The target is a NirD/YgiW/YdeI family stress tolerance protein from an unclassified Endozoicomonas: MKGLIFSGLCFLSLPAFSENDLPLPSPPASAEAHDYKKQSIEQVIDSGDDDELVRLSGQIIKKLRCSIYLFRDKTGEIQIQIKNDDIPKKGLLFRSPTIIKGEVTKDPNKPIVVEADKILYVF

The starting design is a minibinder of 67 residues: MFDHVRRTLSGNPSWDELFDLLEYLHDMAESVENHPGELGLSEEERKESIRQIYRYARITQEKIEAQ

In silico complex, binder last:
């Protein structure tokens, strides 16, 4: 970590590369970004594994109960758990396009839940 | 700063591409709001960048809803 000027300049020959056209996500993107697999809600329900890391694209419809929300995409609906500490400072935006990155929990006799690690949306 | 966004929106983006664009816009907004020195933007340029990010996010949102 010594000599890291993260906010400064990566003069390591990455000059015009960074602003105009980010061609691909940088490989040093967080390991979390690489670990989450894009899946539909239907795929999670039908063939997803317990403990699988998934990236869902859809919208939060409503709060069902403490920390549990209904999330919907074009293929279905699923419950997501969002801990209060994980709620963005602006709060949750209902019925707005949202990306959920989280872990699938499949327990017998319980609804399938995705435990959110990260919630992404633009205002 | 917005070339990737414009290129994606000017084509025929899929559902997945549109959500990838939302993630890109989210990351841009976080950089502009939370790391003000990284881009070397003046206060006015920062405000305009955020305004443009919101504008593109709304366009992207509308395209998602149209599918």
């Amino acid at each position: 970590m010594k000599g890291l000027i993260f906010s400064g300049l990566c003069f390591l020959s990455l000059p015009a590369f960074s602003e105009n056209d980010l061609p691909l996500p940088s490989p040093p993107a967080s390991a979390e970004a690489h670990d989450y697999k894009k899946q539909s809600i239907e795929q999670v329900i039908d063939s997803g594994d317990d403990d699988e890391l998934v990236r869902l694209s859809g919208q939060i419809i409503k709060k069902l109960r403490c920390s549990i929300y209904l999330f919907r995409d074009k293929t279905g609906e699923i419950q997501i758990q969002i801990k209060n500490d994980d709620i963005p400072k602006k709060g949750l935006l209902f019925r707005s396009p949202t990306i959920i990155k989280g872990e699938v929990t499949k327990d017998p006799n319980k609804p399938i839940v995705v435990e959110a690690d990260k919630i992404l949306y633009v205002f | 700063m917005f070339d990737h966004v414009r290129r994606t929106l000017s084509g025929n983006p899929s559902w997945d591409e549109l959500f990838d664009l939302l993630e890109y816009l989210h990351d841009m907004a976080e950089s502009v709001e939370n790391h003000p020195g990284e881009l070397g933007l003046s206060e006015e340029e920062r405000k305009e960048s955020i305004r443009q990010i919101y504008r593109y996010a709304r366009i992207t949102q509308e395209k998602i809803e149209a599918q």

The site spans strands and adjoining loops of the target. It combines a largely nonpolar surface, including Pro97, Ile99, Leu120, Val122 and Phe123, with the positive charges of Lys38, Arg55 and Lys101. The binder meets it with helices 2 and 3. All structures here are computed, and every statement about binding is a prediction from a modelled interface, not a measurement. Each mutant is made from, and compared with, the best design so far, called the working design.

## Mutant 1: D20N

As a result of D20N, predicted affinity toward the target falls. Asp20, on binder helix 2, forms salt bridges with the target's Lys38 and Arg55, whereas the mutant cannot be placed reliably on the target. Asparagine is close to aspartate in size but uncharged, so the loss probably reflects the missing negative charge. The swap is discarded.

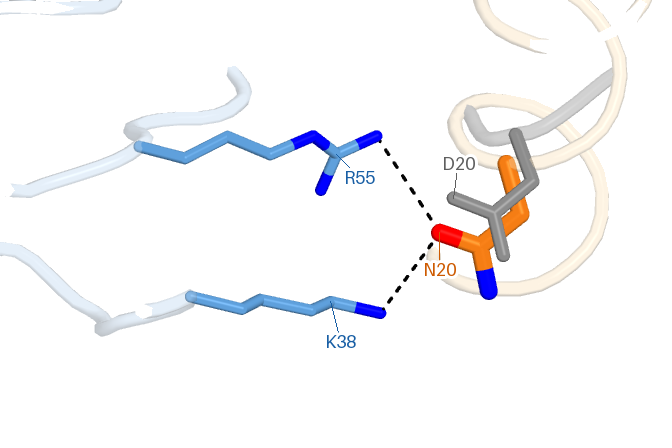
D20N is shown with the old side chain in gray, the new one in orange, and target Lys38 and Arg55 in blue. Only one of the repeated predictions is pictured each time, with dashes for its possible hydrogen bonds; only those that persist from model to model count as bonds in the text.

## Mutant 2: M1L

If the binder undergoes M1L, its complex with the target is expected to form more readily. Position 1 lies in the loop at the binder's amino terminus, where neither methionine nor the branched leucine makes a lasting contact with the target. The contacts therefore do not explain the gain. This mutant becomes the working design.

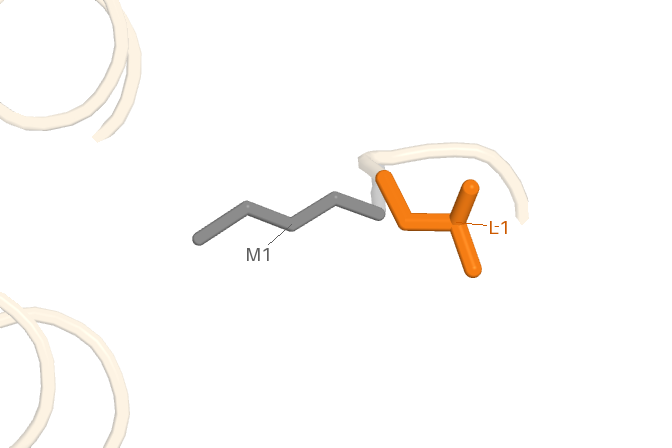
M1L is shown with the old binder laid onto the new pose and no target residue near enough to draw.

## Mutant 3: F19T+D20T

Predicted binding with F19T+D20T worsens sharply. On binder helix 2, Phe19 rests against the target's Ser57, Gly58, Pro97, Thr98 and Ile99, next to the salt bridges of Asp20. The mutant has no dependable bound arrangement. Threonine offers neither a broad ring nor a charge, and it is less suited to a helix, but the cost cannot be divided between the swaps. Neither is kept.

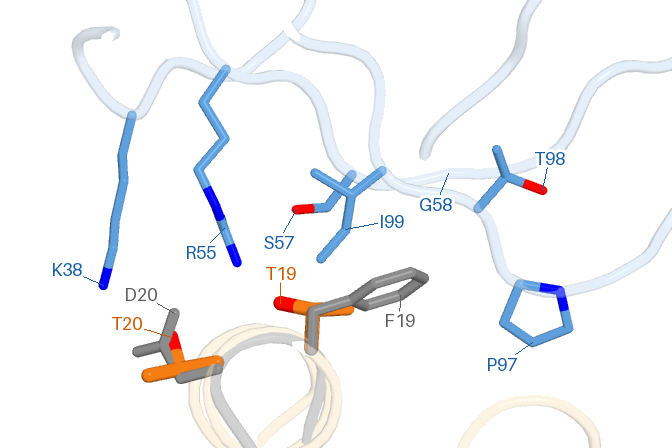
F19T+D20T is laid onto the earlier pose, with target Lys38, Arg55, Ser57, Pro97 and Ile99.

## Mutant 4: F19M+Q61E

For binding to the target, F19M+Q61E is predicted to be harmful. The binder's Phe19 and Gln61, the latter on helix 3, both lie against target Pro97, and the mutant's placement is too uncertain to assign new contacts. A flexible methionine may cover this patch less well than a ring, and glutamate may be costly to bury beside proline. Either could be responsible, and both are dropped.

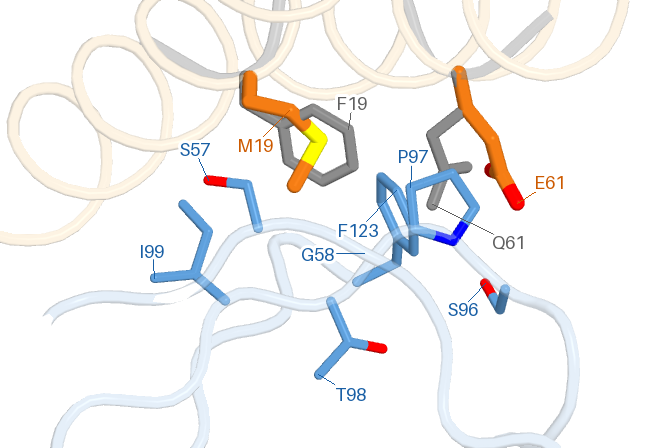
F19M+Q61E is laid onto the earlier pose, with target Ser57, Ser96, Pro97, Ile99 and Phe123.

## Mutant 5: F19L

The F19L mutant is computed to be a much weaker binder than the working design. Here binder Phe19 changes alone, and its fit against target Ser57, Pro97 and Ile99 gives way to a complex that cannot be modelled with confidence. Since leucine is also hydrophobic, the patch appears to need the size or flat face of the ring as well. Phe19 stays.

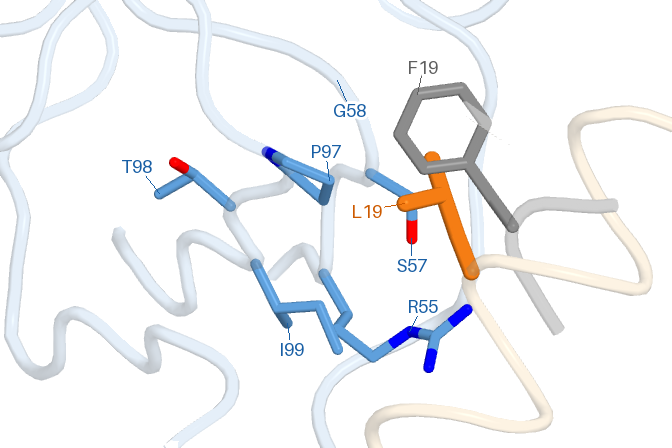
F19L is shown among target Arg55, Ser57, Gly58, Pro97, Thr98 and Ile99.

## Mutant 6: Q67Y

As a result of Q67Y, the binder loses predicted affinity. Gln67, its last residue, only grazes target Lys74, and with tyrosine there the binder finds no well-defined position. A bulky ring may suit this loop less than a polar amide, but so faint a contact does not account for the loss. The swap is not kept.

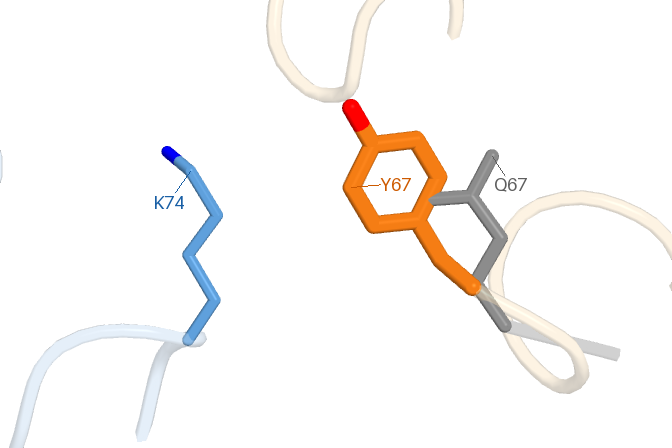
Q67Y is shown beside target Lys74.

## Mutant 7: A29E+Y54H

If the binder undergoes A29E+Y54H, the complex is predicted to form more readily. On helix 2, Ala29 has no regular partner, while the longer Glu29 just reaches target Val122. On helix 3, Tyr54 lies against Val122 in the working design, and the smaller His54 lies against target Phe123 instead. Binder Gln61 also gains a hydrogen bond to the Val122 backbone.

The pair may let the binder settle more closely along this target loop, although neither swap can be credited separately. Both enter the working design.

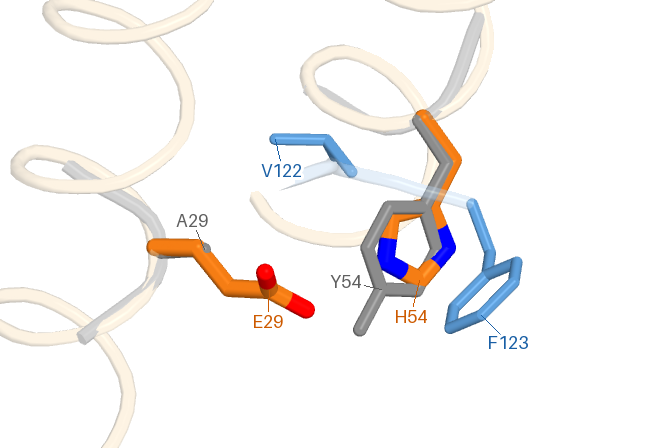
A29E+Y54H is shown with target Val122 and Phe123, the old binder laid onto the new pose.

## Mutant 8: L1M

Predicted binding with L1M holds. The swap restores the binder's original first residue, and again neither side chain engages the target consistently. The earlier advantage of leucine is thus not evident in this background, for reasons the contacts do not reveal. The working design retains Leu1.

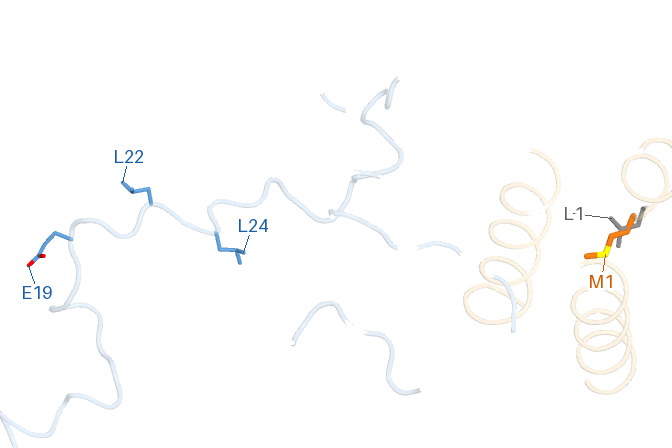
L1M is shown with target Glu19, Leu22 and Leu24.

## Mutant 9: M28A

For modelled binding, M28A is inconsequential. Met28 belongs to binder helix 2 but has no stable contact with the target, and neither does alanine. The binder shifts its position, yet the long side chain seems to contribute little to the interface. Met28 is retained.

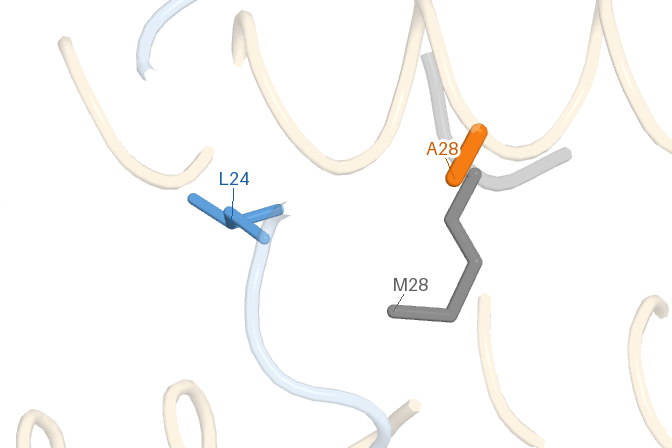
M28A is shown with target Leu24.

## Mutant 10: A57F

The A57F mutant is predicted to be a weaker binder than the working design. Ala57, on helix 3, sits against target Val122, as does its replacement. Around it, however, binder His54 leaves target Phe123, and binder Gln61 trades its hydrogen bond to the Val122 backbone for one to target Ser96 and simple packing against Val122. The ring probably crowds a close approach that a methyl group allows, so Ala57 stays.

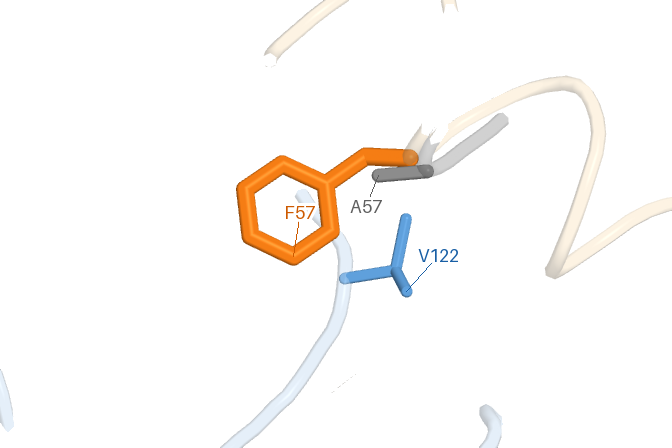
A57F is shown against target Val122.

## Mutant 11: Q61K

As a result of Q61K, the binder gains greatly in predicted affinity. Like glutamine, Lys61 lies against target Pro97 and forms a hydrogen bond with the Val122 backbone, but it also bonds to target Ser96. Elsewhere, binder Leu22 comes to rest on Pro97 and binder Glu29 forms a salt bridge with target Lys90, while binder His54 loses contact with target Phe123.

Lysine plausibly suits this spot because its long hydrocarbon stem can cover the proline while its amino group donates hydrogen bonds in several directions. The new helix 2 contacts may share in the gain. Lys61 joins the working design.

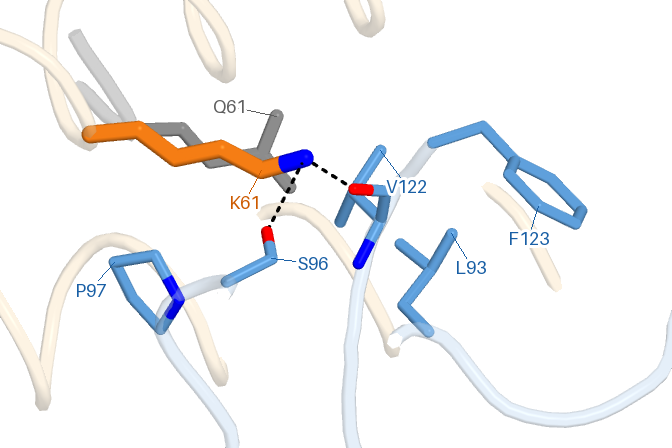
Q61K is shown among target Leu93, Ser96, Pro97, Val122 and Phe123.

## Mutant 12: F19M

If the binder undergoes F19M, the complex is expected to form far less readily. Methionine touches the same target residues as phenylalanine, namely Ser57, Pro97 and Ile99, although binder Lys61 loses its hydrogen bond to target Ser96. Together with the leucine result, this suggests that reaching the patch is not enough, and that a rigid, flat surface fits it better. Phe19 is kept.

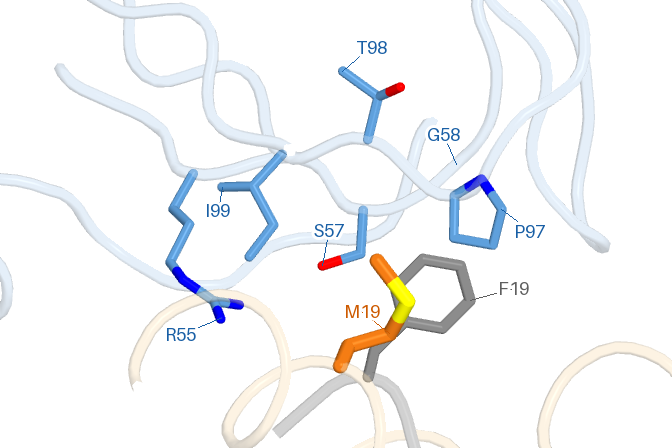
F19M is shown among target Arg55, Ser57, Gly58, Pro97, Thr98 and Ile99.

## Mutant 13: D3P

Computed binding with D3P holds. Position 3, in binder helix 1, has no persistent target contact before or after, and proline is often tolerated at the start of a helix. The bond from binder Lys61 to target Ser96 disappears without evident cost, so its loss alone is unlikely to explain the F19M result. The working design is unchanged.

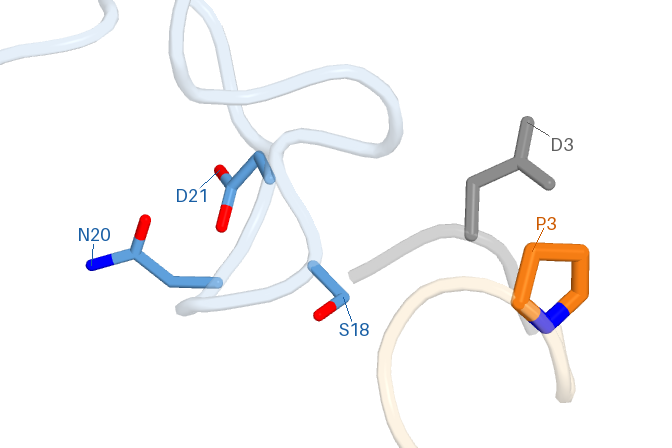
D3P is shown with target Ser18, Asn20 and Asp21.

## Mutant 14: L1I

For binding to the target, L1I is predicted to make little difference. Binder Leu1 has no settled partner, and isoleucine merely brushes target Asn20. A glancing contact between a nonpolar side chain and a polar one presumably adds little. Leu1 remains.

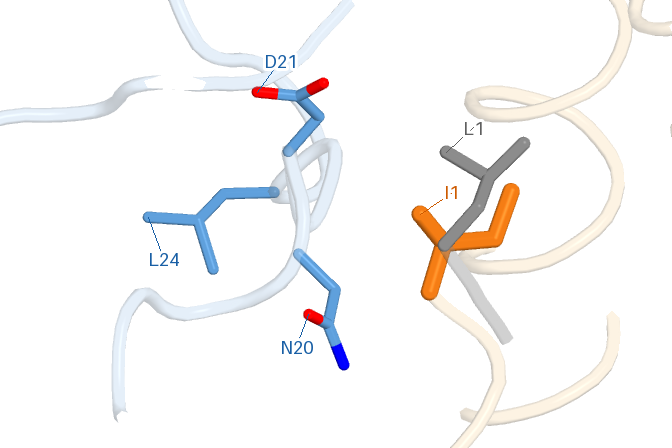
L1I is shown with target Asn20, Asp21 and Leu24.

## Mutant 15: E65Q

The E65Q mutant is essentially no different from the working design in predicted binding. Glu65, near the end of binder helix 3, lightly touches target Pro97, and the neutral glutamine meets it more fully. Neither the charge nor the closer packing appears to matter much here, and the swap is not adopted.

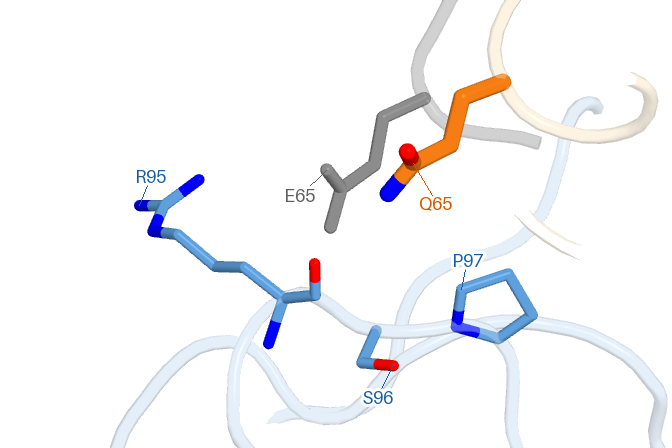
E65Q is shown beside target Arg95, Ser96 and Pro97.

## Mutant 16: D3Q+Y24V

As a result of D3Q+Y24V, predicted affinity is neither gained nor lost. These binder positions, on helices 1 and 2 respectively, make no sustained target contact with either the old or the new side chains, which probably explains the tolerance. Binder Lys61 again gives up its bond to target Ser96 with no apparent penalty. Neither swap is carried forward.

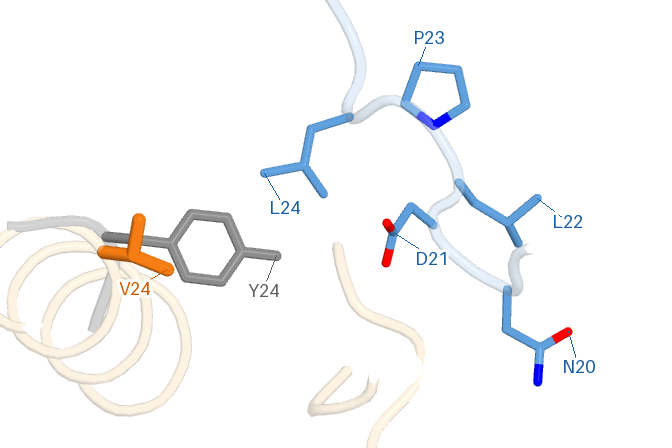
Y24V is shown with target Asn20, Asp21, Leu22, Pro23 and Leu24.

## Mutant 17: D20L

If the binder undergoes D20L, the complex is predicted to form less readily. The salt bridges from Asp20 to target Lys38 and Arg55 are replaced by a faint contact between leucine and Arg55. Binder Asp16 now packs against Lys38 and pairs with its charge, but apparently cannot make up the difference. As with asparagine, the result points to a need for negative charge at position 20, and Asp20 stays.

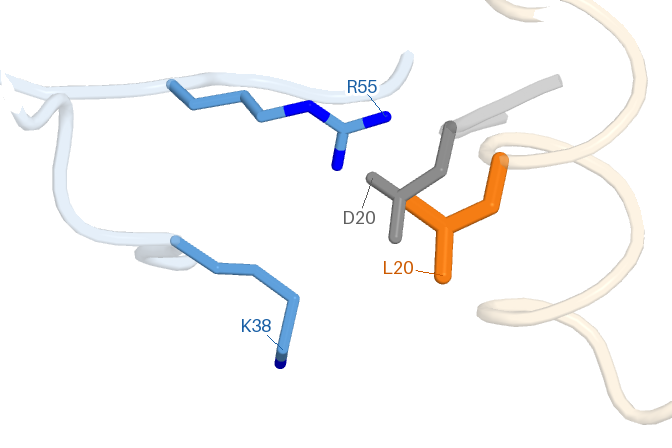
D20L is shown beside target Lys38 and Arg55.

## Mutant 18: L1M+E29K

Predicted binding with L1M+E29K worsens greatly. Binder position 1 still has no firm contact. Glu29, however, pairs with target Lys90, whereas Lys29 only skims target Val122 and Phe123, and the bond from binder Lys61 to target Ser96 is also lost. Because L1M alone is neutral in an earlier background, E29K is the likelier cause: it removes a salt bridge and may repel Lys90. Both swaps are discarded.

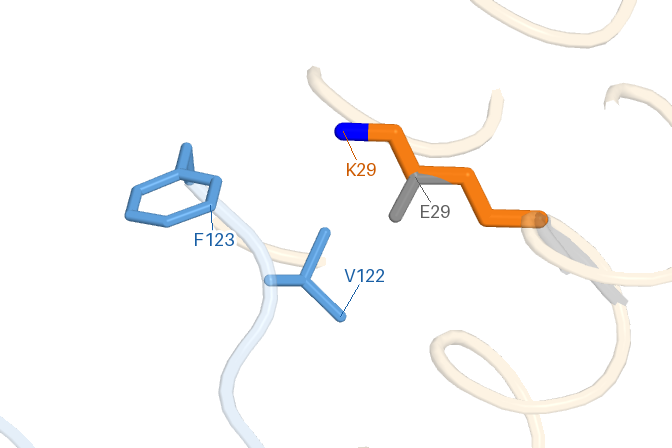
E29K is shown with target Val122 and Phe123, the old binder laid onto the new pose.

## The final design and the target's preferences

The best design overall carries M1L+A29E+Y54H+Q61K: LFDHVRRTLSGNPSWDELFDLLEYLHDMEESVENHPGELGLSEEERKESIRQIHRYARITKEKIEAQ

It is predicted to bind far better than the starting design, and its interface is modelled with confidence.

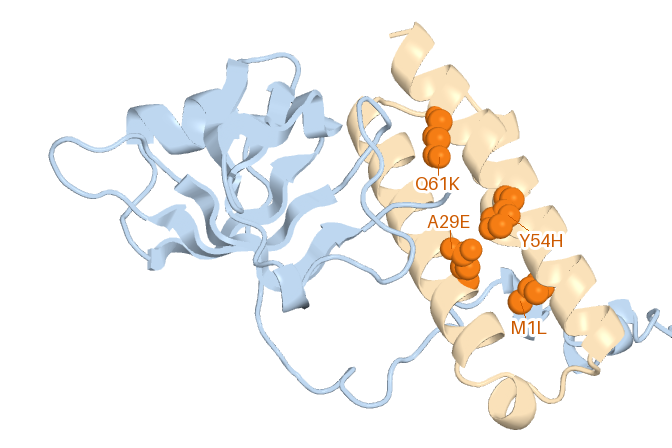
The final complex is shown with the target in pale blue, the binder in pale orange, and the side chains that differ from the start as orange spheres.

On binder helix 2, the predictions favor an aromatic anchor accompanied by acidic residues. Phe19 covers target Ser57, Pro97 and Ile99, Asp20 pairs with target Lys38 and Arg55, and Glu29 pairs with target Lys90. Binder Glu23 adds salt bridges to Arg55 and Lys101, and Glu33 to Lys90, while binder Trp15, Leu22 and His26 supply packing, although no mutant tests these supporting positions.

On helix 3, they favor a small residue at position 57, against target Val122, and lysine at position 61, which bonds to the Val122 backbone and joins binder Ile64 on target Pro97. Binder positions 3, 24, 28 and 65 tolerate the swaps tried. The benefit of Leu1 remains unexplained, and that of His54 is never isolated.

The changes to avoid, according to the predictions, are replacing the ring of Phe19 with a smaller or more flexible side chain, removing the charge of Asp20, placing a bulky ring at position 57 or 67 and, most likely, reversing the charge of Glu29.